# A minibinder for a mixed aromatic and charged surface on a snaclec subunit

This site posed a problem of mixed chemistry. Tryptophans and aliphatic side chains, many of them on loops, lay among acidic and basic residues, so a binder had to cover nonpolar surface while accommodating charges of both signs. The target was snaclec coagulation factor IX/factor X-binding protein subunit A isoform X1 from Anabrus simplex, possibly represented here by a single domain.

Target sequence: MKIIWVLLLVLVDTRRFASTENQEKRSYDSNEMKQLDSVTSVHPPLHGTSMSQGIEPVTPSNTTPAAATTTKPKFCPHSGYQLFGGFNCYKRYHEIKSWSDAREQCKSDGGDLMVVESERERKEVIPSMFKNASSKLSVWMGVYRLLYEDRWETVKGEPALSSWWAAGEPNKRPDHMCADTNSSGLLHNWDCDAWVPYICEIPL

The starting design was a three-helix minibinder of 77 residues: KKPLTEERKERIIEILNELFEEYLELFAQGEMTAKEFLKDLKDDEDYAKKNLPEEDFEEFKEGLDEYKKIFNEIVKQ

Predicted structure:
């Protein structure tokens, strides 16, 4: 069965390298996969536009890393990272890991799991990380639920904002305690032990 | 090392199939090199070896080896 899955994808996909023909099929497959990974809506949240407008004082934190205020590297401090906005570096890892192990990888790079905190990150950074490839896959984000408190917190220790969630999210499954996103940049919650790709960020 | 349930096996395979498809797309667009592709598959294999009992790992490795075989045939063209 598993080998059949791989062979079917390859045998059917000789024309999938043409970008336009694959778009419709990939969107469908991604939706099915998201439904299996999350119990909530599989469709891209068409509602993301309305929630993101309340936060006007965006980016007060062009992220002044206390120690790095004096030096401006021309490059990100770790290989494979891409600089955005002059202040943050981001890398999408395509390998799969649990949420905790993904976070440990980001920490070993000198950063943490990405948190989408602004419309600029959602509209510019997230699409760039997916490189206009299929939006079928989820990536771990730096948001998790505190045990027994039904409260979502970022890896930076801040409360997660309700406007960051896709419509109908977070779902109420007690074992879905970690957040992921897709090319929309809106949050869904999932099983922290699932093996999922991830995005790291390193503040400068 | 924790054995996989059938549900979790199916989910991992679905994610890997989508990743393999994305890798091929990125490779065809010149956004990913063959070396980067094979390194990512190797990293997934190493992660599975670290985290799965031997029997589950060997099944997982068979799938990854098939991806490597298919990719190497594509690159030869």
């Amino acid at each position: 069965m598993k080998i059949i899955w791989v062979l079917l994808l390859v045998l059917v996909d000789t024309r999938r390298f043409a970008s336009t023909e694959n778009q419709e099929k990939r969107s469908y497959d991604s939706n099915e996969m998201k439904q299996l990974d999350s119990v909530t809506s599989v469709h891209p949240p068409l509602h993301g536009t309305s929630m993101s407008q309340g936060i006007e004082p965006v980016t007060p934190s062009n992220t002044t890393p206390a120690a790095a205020t004096t030096t401006k590297p021309k490059f990100c401090p770790h290989s494979g990272y891409q600089l955005f906005g002059g202040f943050n570096c981001y890398k999408r890892y395509h390998e799969i890991k649990s949420w905790s192990d993904a976070r440990e990888q980001c920490k070993s790079d000198g950063g943490d799991l990405m948190v989408v905190e602004s419309e600029r990150e959602r509209k510019e950074v997230i699409p760039s990380m997916f490189k206009n490839a299929s939006s079928k896959l989820s990536v771990w984000m730096g948001v998790y639920r505190l045990l027994y408190e039904d409260r979502w917190e970022t890896v930076k220790g801040e409360p997660a904002l309700s406007s960051w969630w896709a419509a109908g999210e977070p779902n109420k499954r007690p074992d879905h305690m970690c957040a992921d996103t897709n090319s929309s940049g809106l949050l869904h919650n999932w099983d922290c032990d699932a093996w999922v790709p991830y995005i790291c960020e390193i503040p400068l | 090392k924790k054995p996989l349930t059938e549900e979790r096996k199916e989910r991992i395979i679905e994610i890997l199939n989508e990743l393999f498809e994305e890798y091929l797309e990125l490779f065809a667009q010149g956004e990913m090199t063959a070396k980067e592709f094979l390194k990512d598959l190797k990293d997934d294999e190493d992660y599975a070896k670290k985290n799965l009992p031997e029997e589950d790992f060997e099944e997982f490795k068979e799938g990854l080896d098939e991806y490597k075989k298919i990719f190497n045939e594509i690159v030869k063209q």

Nothing was measured in a laboratory: all structures were predicted, and each effect was judged from a computed score for the interface.

In the starting model, binder helix 1 laid Ile12, Leu16 and Leu19 across target Trp195, Ile96, Leu137 and Pro197. Helix 2 followed the target loop from Glu95 to Ser98, and helix 3 reached the target's N-terminal segment. Each variant was built on and compared with the best design so far, called the baseline.

## Charged positions facing the target's N-terminal segment and Trp190

With Glu21Tyr + Glu59Trp, computed binding went down sharply. Binder Glu21, on helix 1, had sat near the like charge of target Asp13, while Glu59, on helix 3, had rested against target Lys2. The variant could not be placed with confidence, so there were no new contacts to interpret. Any relief of repulsion may have been outweighed by the bulk of the rings, but neither substitution could be blamed alone.

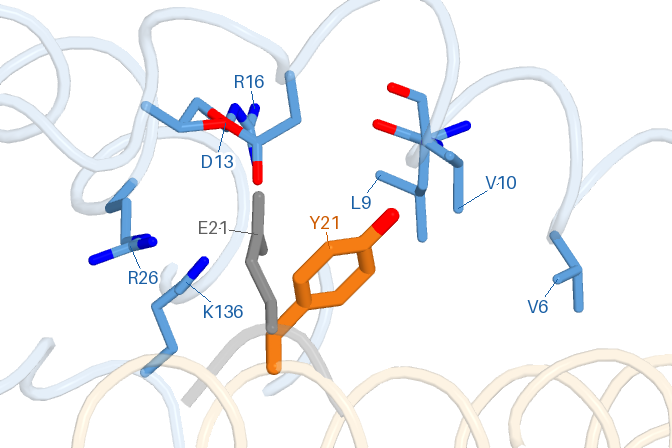
Glu21Tyr is overlaid on the earlier pose near target Leu9, Val10 and Asp13, with the old side chain in gray, the new one in orange and target residues in blue. The close-ups each come from a single predicted structure, whose polar contacts are dashed; the text follows the consensus of the predictions, so the two can differ.

Arg11Met was far inferior to the starting design by the score. Binder Arg11, on helix 1, had lain against target Trp190, and with methionine there the prediction gave no reliable binding arrangement. Arginine can stack its flat, positively charged end on an indole ring. Methionine offers a flexible chain without that group, which suggested that nonpolar contact alone was insufficient here.

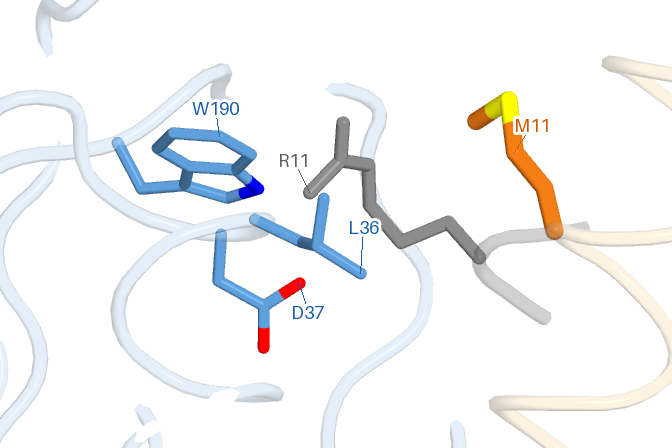
Arg11Met is superimposed on the earlier pose beside target Trp190, Leu36 and Asp37.

Glu59Asp left computed binding essentially unchanged, and the starting design remained the baseline. Where the binder's glutamate had leaned on target Lys2, the shorter aspartate only grazed Lys2 and Trp5 in a shifted pose. Close packing at this position appeared dispensable, at least with the negative charge retained.

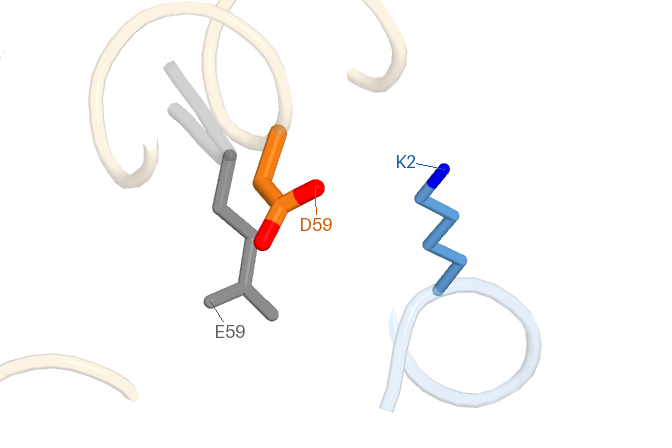
Glu59Asp is shown with target Lys2.

## Helix 2 and the loop around target Glu95

Asp44Asn was superior by the score and was carried forward in a new baseline. Binder Asp44 had donated or accepted a hydrogen bond at the backbone of target Ile96 while pressing against target Glu95, an awkward neighbour for an acid. Asparagine kept a hydrogen bond to that backbone and gave up the Glu95 contact.

The binder also moved, and helix 1 gained packing: Ile12 met target Ile96, Ile15 met Val196, and Glu18 met Ser134. A plausible reading was that a neutral amide of nearly the same size satisfied the backbone without repelling Glu95, allowing the binder to settle more favorably.

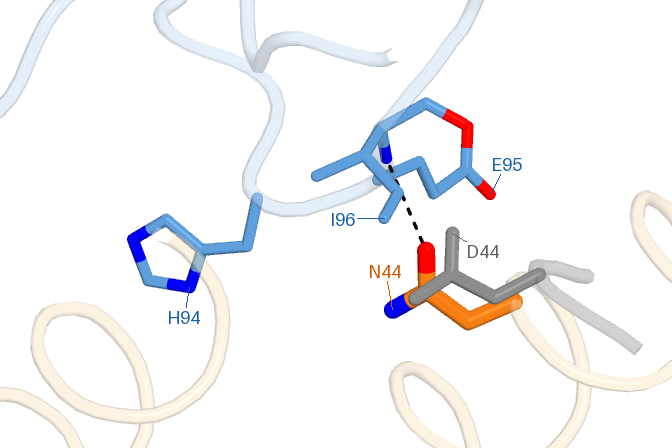
Asp44Asn is shown beside target His94, Glu95 and Ile96.

## The ends of helix 1 and the binder's termini

Glu6Asp made no appreciable difference to the score and was not kept. Binder Glu6, early in helix 1, had only brushed target Met1, and aspartate found no lasting partner. The pose shifted and binder Ile13 left target Trp5, so that contact could apparently be lost from this baseline at little cost.

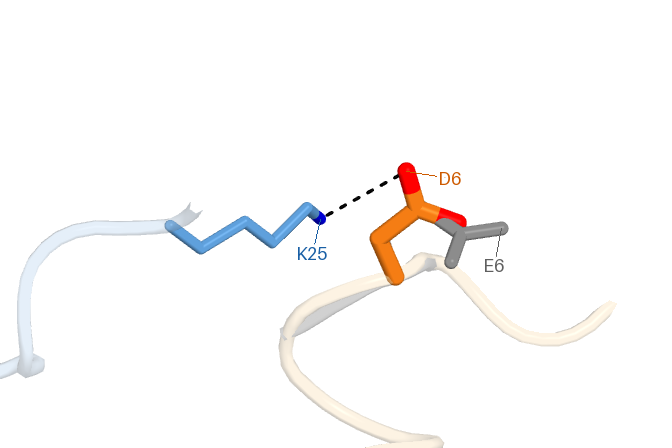
Glu6Asp is shown near target Lys25, with the old binder overlaid on the new pose.

For Ala28Lys + Ile74Val, computed binding stayed level, and the baseline stood. Binder Ala28, late in helix 1, had touched target Phe17, whereas lysine made no stable contact. On helix 3, Ile74 had scarcely reached that ring, but Val74 packed against it in the altered pose. One contact may have compensated for the other, or both may have mattered little.

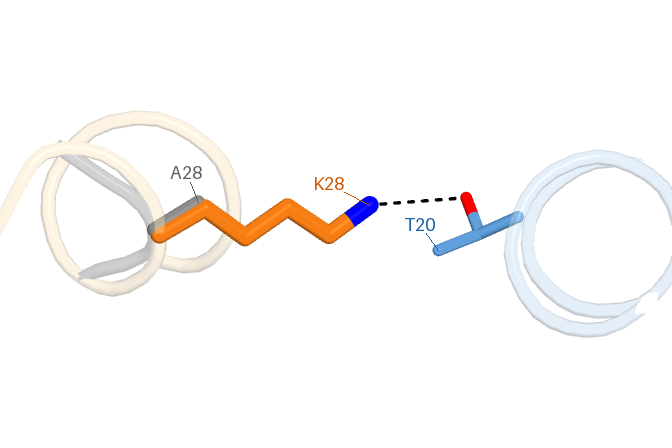
Ala28Lys appears near target Thr20, with the previous binder aligned to the new pose.

Lys2Ile scored about the same as the baseline and was set aside. Binder Lys2, in the N-terminal loop, had formed a salt bridge with target Asp193, and isoleucine had no consistent contact with the target. Ion pairs on flexible chain ends often contribute little because water competes for both charges, which may explain the tolerance.

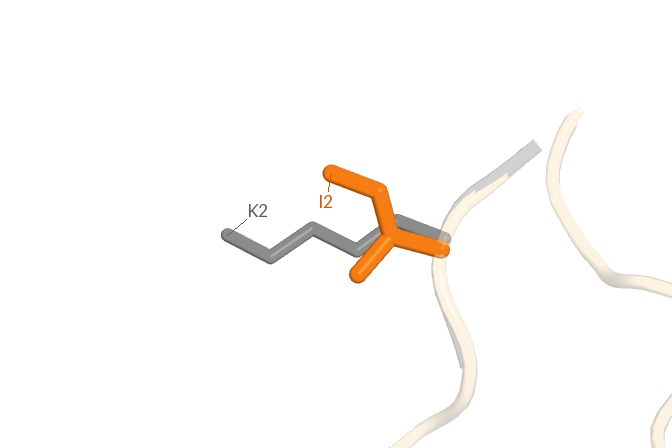
Lys2Ile is shown with the old binder laid onto the new pose and no target residue near enough to draw.

## Helix 1 along target Arg92, the Ser134 loop and Phe17

Computed binding went up with Glu18Met + Glu22Asp, and both substitutions joined Asn44 in the baseline. Binder Glu18 had contacted target Ser134 and Leu137; methionine kept both and added Lys136. Binder Asp22 preserved the glutamate's salt bridge to target Arg92 and its contact with Ala133, released Asn132, and gained a hydrogen bond to His94.

Methionine probably suited the leucine and the hydrocarbon stem of the lysine, while the shorter acid may have fitted better between arginine and histidine. Their contributions were not separated. As the pose changed, binder Glu31 gained a salt bridge to target Lys131. The improvement came even though binder Asp40 approached the like charge of target Glu95, binder Glu7 lost its salt bridge to Arg173, and binder Arg8 lost those to Asp191 and Asp193.

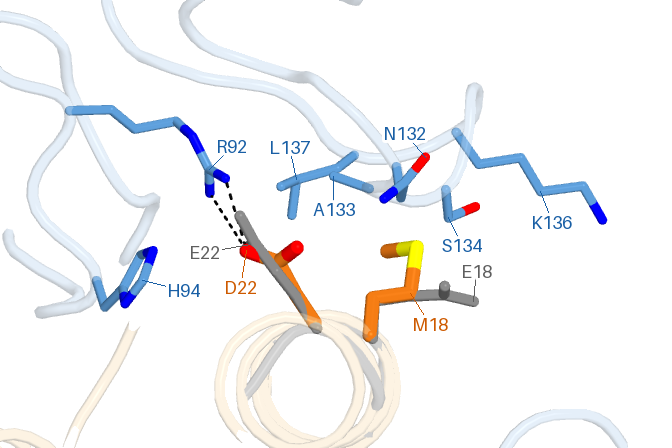
Glu18Met + Glu22Asp is shown among target Arg92, His94, Ser134, Lys136 and Leu137, with the old binder superimposed on the new pose.

Ala28Lys, now on its own, was neither superior nor inferior by the score and was not adopted. The alanine's packing against target Phe17 gave way to a glancing touch from lysine as the binder moved. Without a second substitution to compensate, this suggested that binder position 28 contributed little.

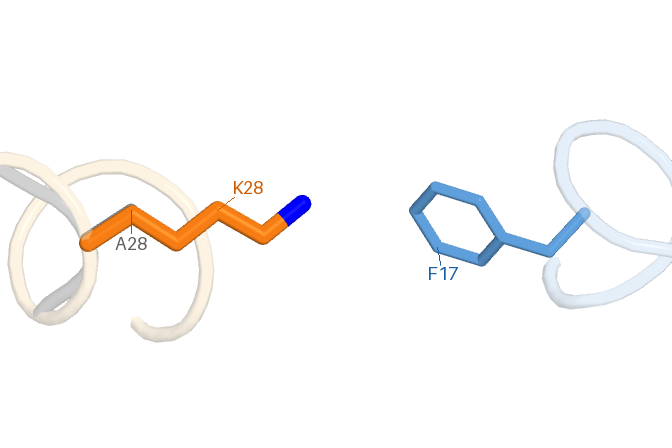
Ala28Lys is shown beside target Phe17, with the earlier binder placed on the new pose.

## The surfaces around target Trp5, Ile96 and Pro197

Ile13Tyr + Asn44His sent computed binding far down. Binder Ile13, on helix 1, had packed against target Trp5, but tyrosine held no steady contact. Binder His44 touched target Ile96 without the asparagine's backbone hydrogen bond. In the shifted pose, binder Leu16 lost target Trp5, and Leu19 and Asp22 both lost their interactions with His94.

Binder Arg8 regained its salt bridges and Asp22 found the backbone of target Ser134, but these did not make up the deficit. Either larger side chain could have displaced helix 1.

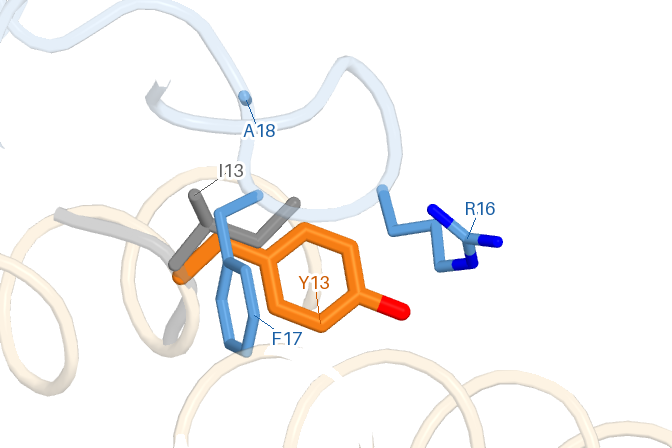
Ile13Tyr is shown near target Arg16, Phe17 and Ala18, with the old binder overlaid on the new pose.

The variant Ile13Lys + Asn44Tyr was also far inferior by the score. Binder Lys13 lost the isoleucine's contact with target Trp5. Tyr44 lay against target Glu95 and Ile96, hydrogen bonding to the backbone of His94 instead of Ile96. The binder shifted, Asp22 lost its links to target Arg92 and His94, and Glu25 left target Asn132. The salt bridges from binder Glu7 and Arg8 returned without rescuing the score. A ring at position 44 may have disturbed the fit, although position 13 had again changed alongside it.

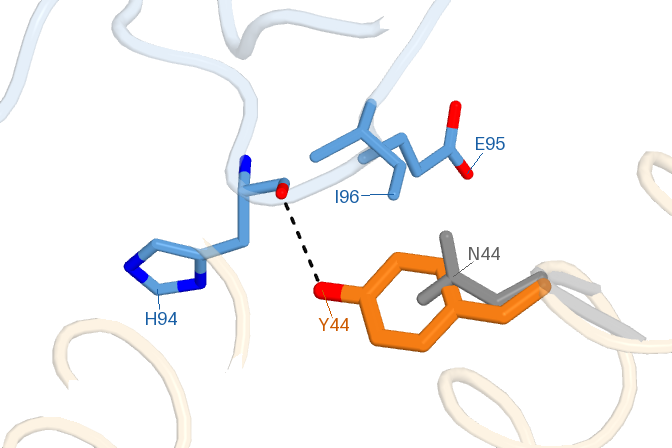
Asn44Tyr appears with target His94, Glu95 and Ile96, the previous binder being aligned to the new pose.

With Ile15Leu + Glu59Arg, computed binding went down steeply, and the baseline again stood. Binder Ile15, on helix 1, had fitted against target Val196 and Pro197, whereas leucine merely skimmed Trp195. Binder Arg59 lost the glutamate's faint contacts with target Met1, Lys2 and Trp5. The pose moved, taking binder Ile13 and Leu16 off Trp5 and breaking the hydrogen bond from Asp22 to target His94. Leucine's different branching may have spoiled the packing, or arginine may have been repelled by target Lys2; the pair could not distinguish these causes.

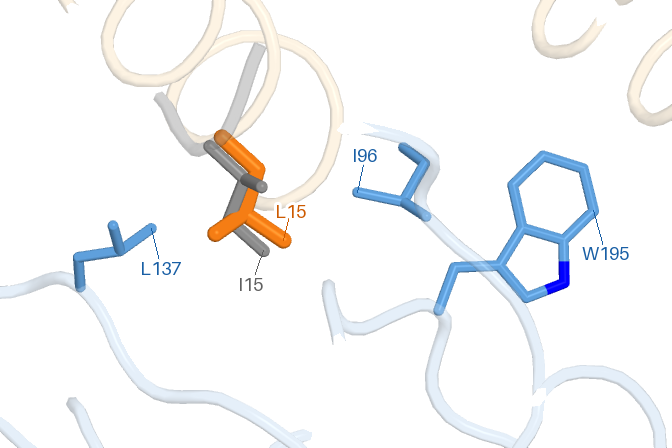
Ile15Leu is shown among target Ile96, Leu137 and Trp195, with the old binder laid onto the new pose.

## Positions around the rim of the interface

Lys2Arg was level with the baseline by the score and was not retained. The binder's arginine kept the lysine's salt bridge to target Asp193, though the pose shifted. Together with the isoleucine result, this indicated little preference at binder position 2.

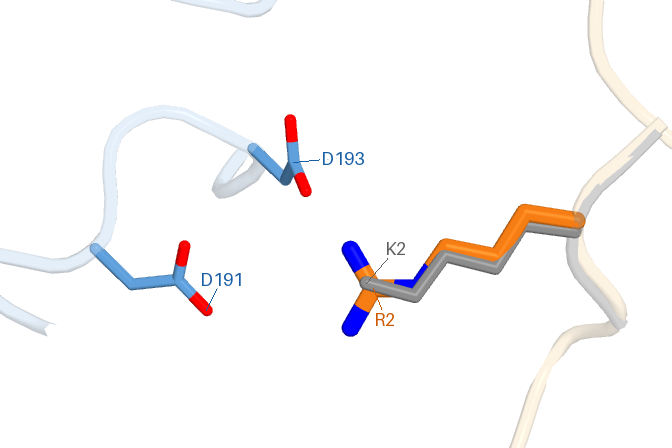
Lys2Arg is shown near target Asp191 and Asp193, with the earlier binder superimposed on the new pose.

Under Ile74Val alone, computed binding hardly moved, so isoleucine stayed. Binder Ile74 had contacted target Thr14 and Phe17, both helical residues, and in a shifted pose the smaller valine kept only Thr14. As at binder position 28, an individual contact with Phe17 seemed expendable.

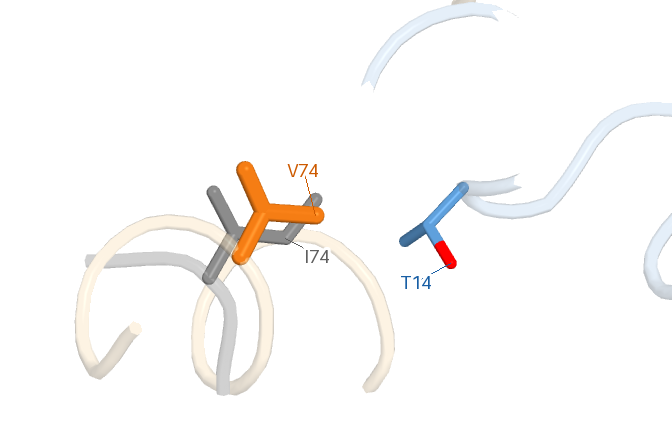
Ile74Val appears beside target Thr14, with the old binder overlaid on the new pose.

Ala34His produced no clear change in computed binding and was not carried forward. Neither side chain at this helix 2 position engaged the target consistently, which probably accounted for the result.

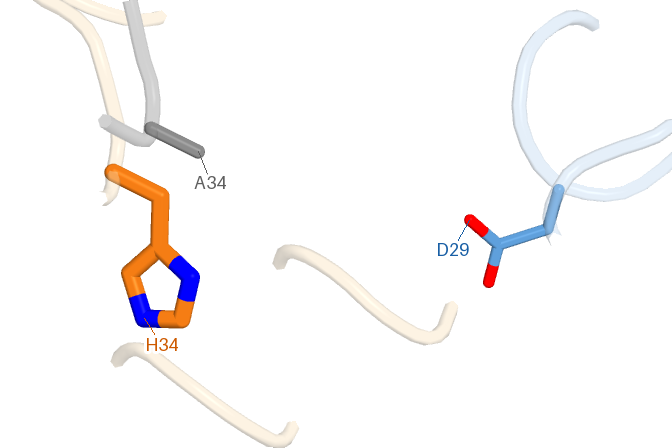
Ala34His is shown with target Asp29.

## The interface as a whole

The best design carried Glu18Met + Glu22Asp + Asp44Asn. It was far superior to the start by the score, and its interface was predicted with confidence.

Final sequence: KKPLTEERKERIIEILNMLFEDYLELFAQGEMTAKEFLKDLKDNEDYAKKNLPEEDFEEFKEGLDEYKKIFNEIVKQ

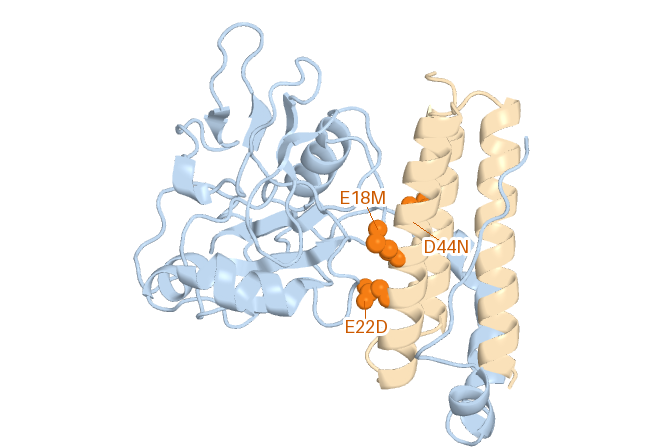
The whole final complex is shown with the target in pale blue, the binder in pale orange and the side chains that differ from the start as orange spheres.

The predictions favored a nonpolar core bordered by well-fitted polar groups. Binder Ile12, Ala48, Leu52 and Phe60 gathered on target Trp195, while Ile15, Leu16 and Leu19 covered Val196, Pro197, Ile96 and Leu137. Binder Tyr47 both touched Trp195 and hydrogen bonded to target Ser98 and Asp101. Of these, only Ile15 was varied, so their importance rested mainly on the modelled structure.

Around that core, the predictions favored arginine at binder position 11 against target Trp190 and a small neutral amide at 44 for the Ile96 backbone. They also favored methionine at 18, beside target Leu137, combined with a short acid at 22 that reached both Arg92 and His94. Binder positions 2, 6, 28, 34 and 74 tolerated the substitutions tried, and the salt bridges from Glu7 and Arg8 were a poor guide to computed binding.

The predictions argued against methionine at binder position 11. More tentatively, because these were tried only in pairs, they argued against rings at 21, 44 and 59, arginine at 59, and replacing Ile13 or Ile15. Above all, they favored keeping helix 1 seated, with its nonpolar face on the target and Asp22 within reach of target His94.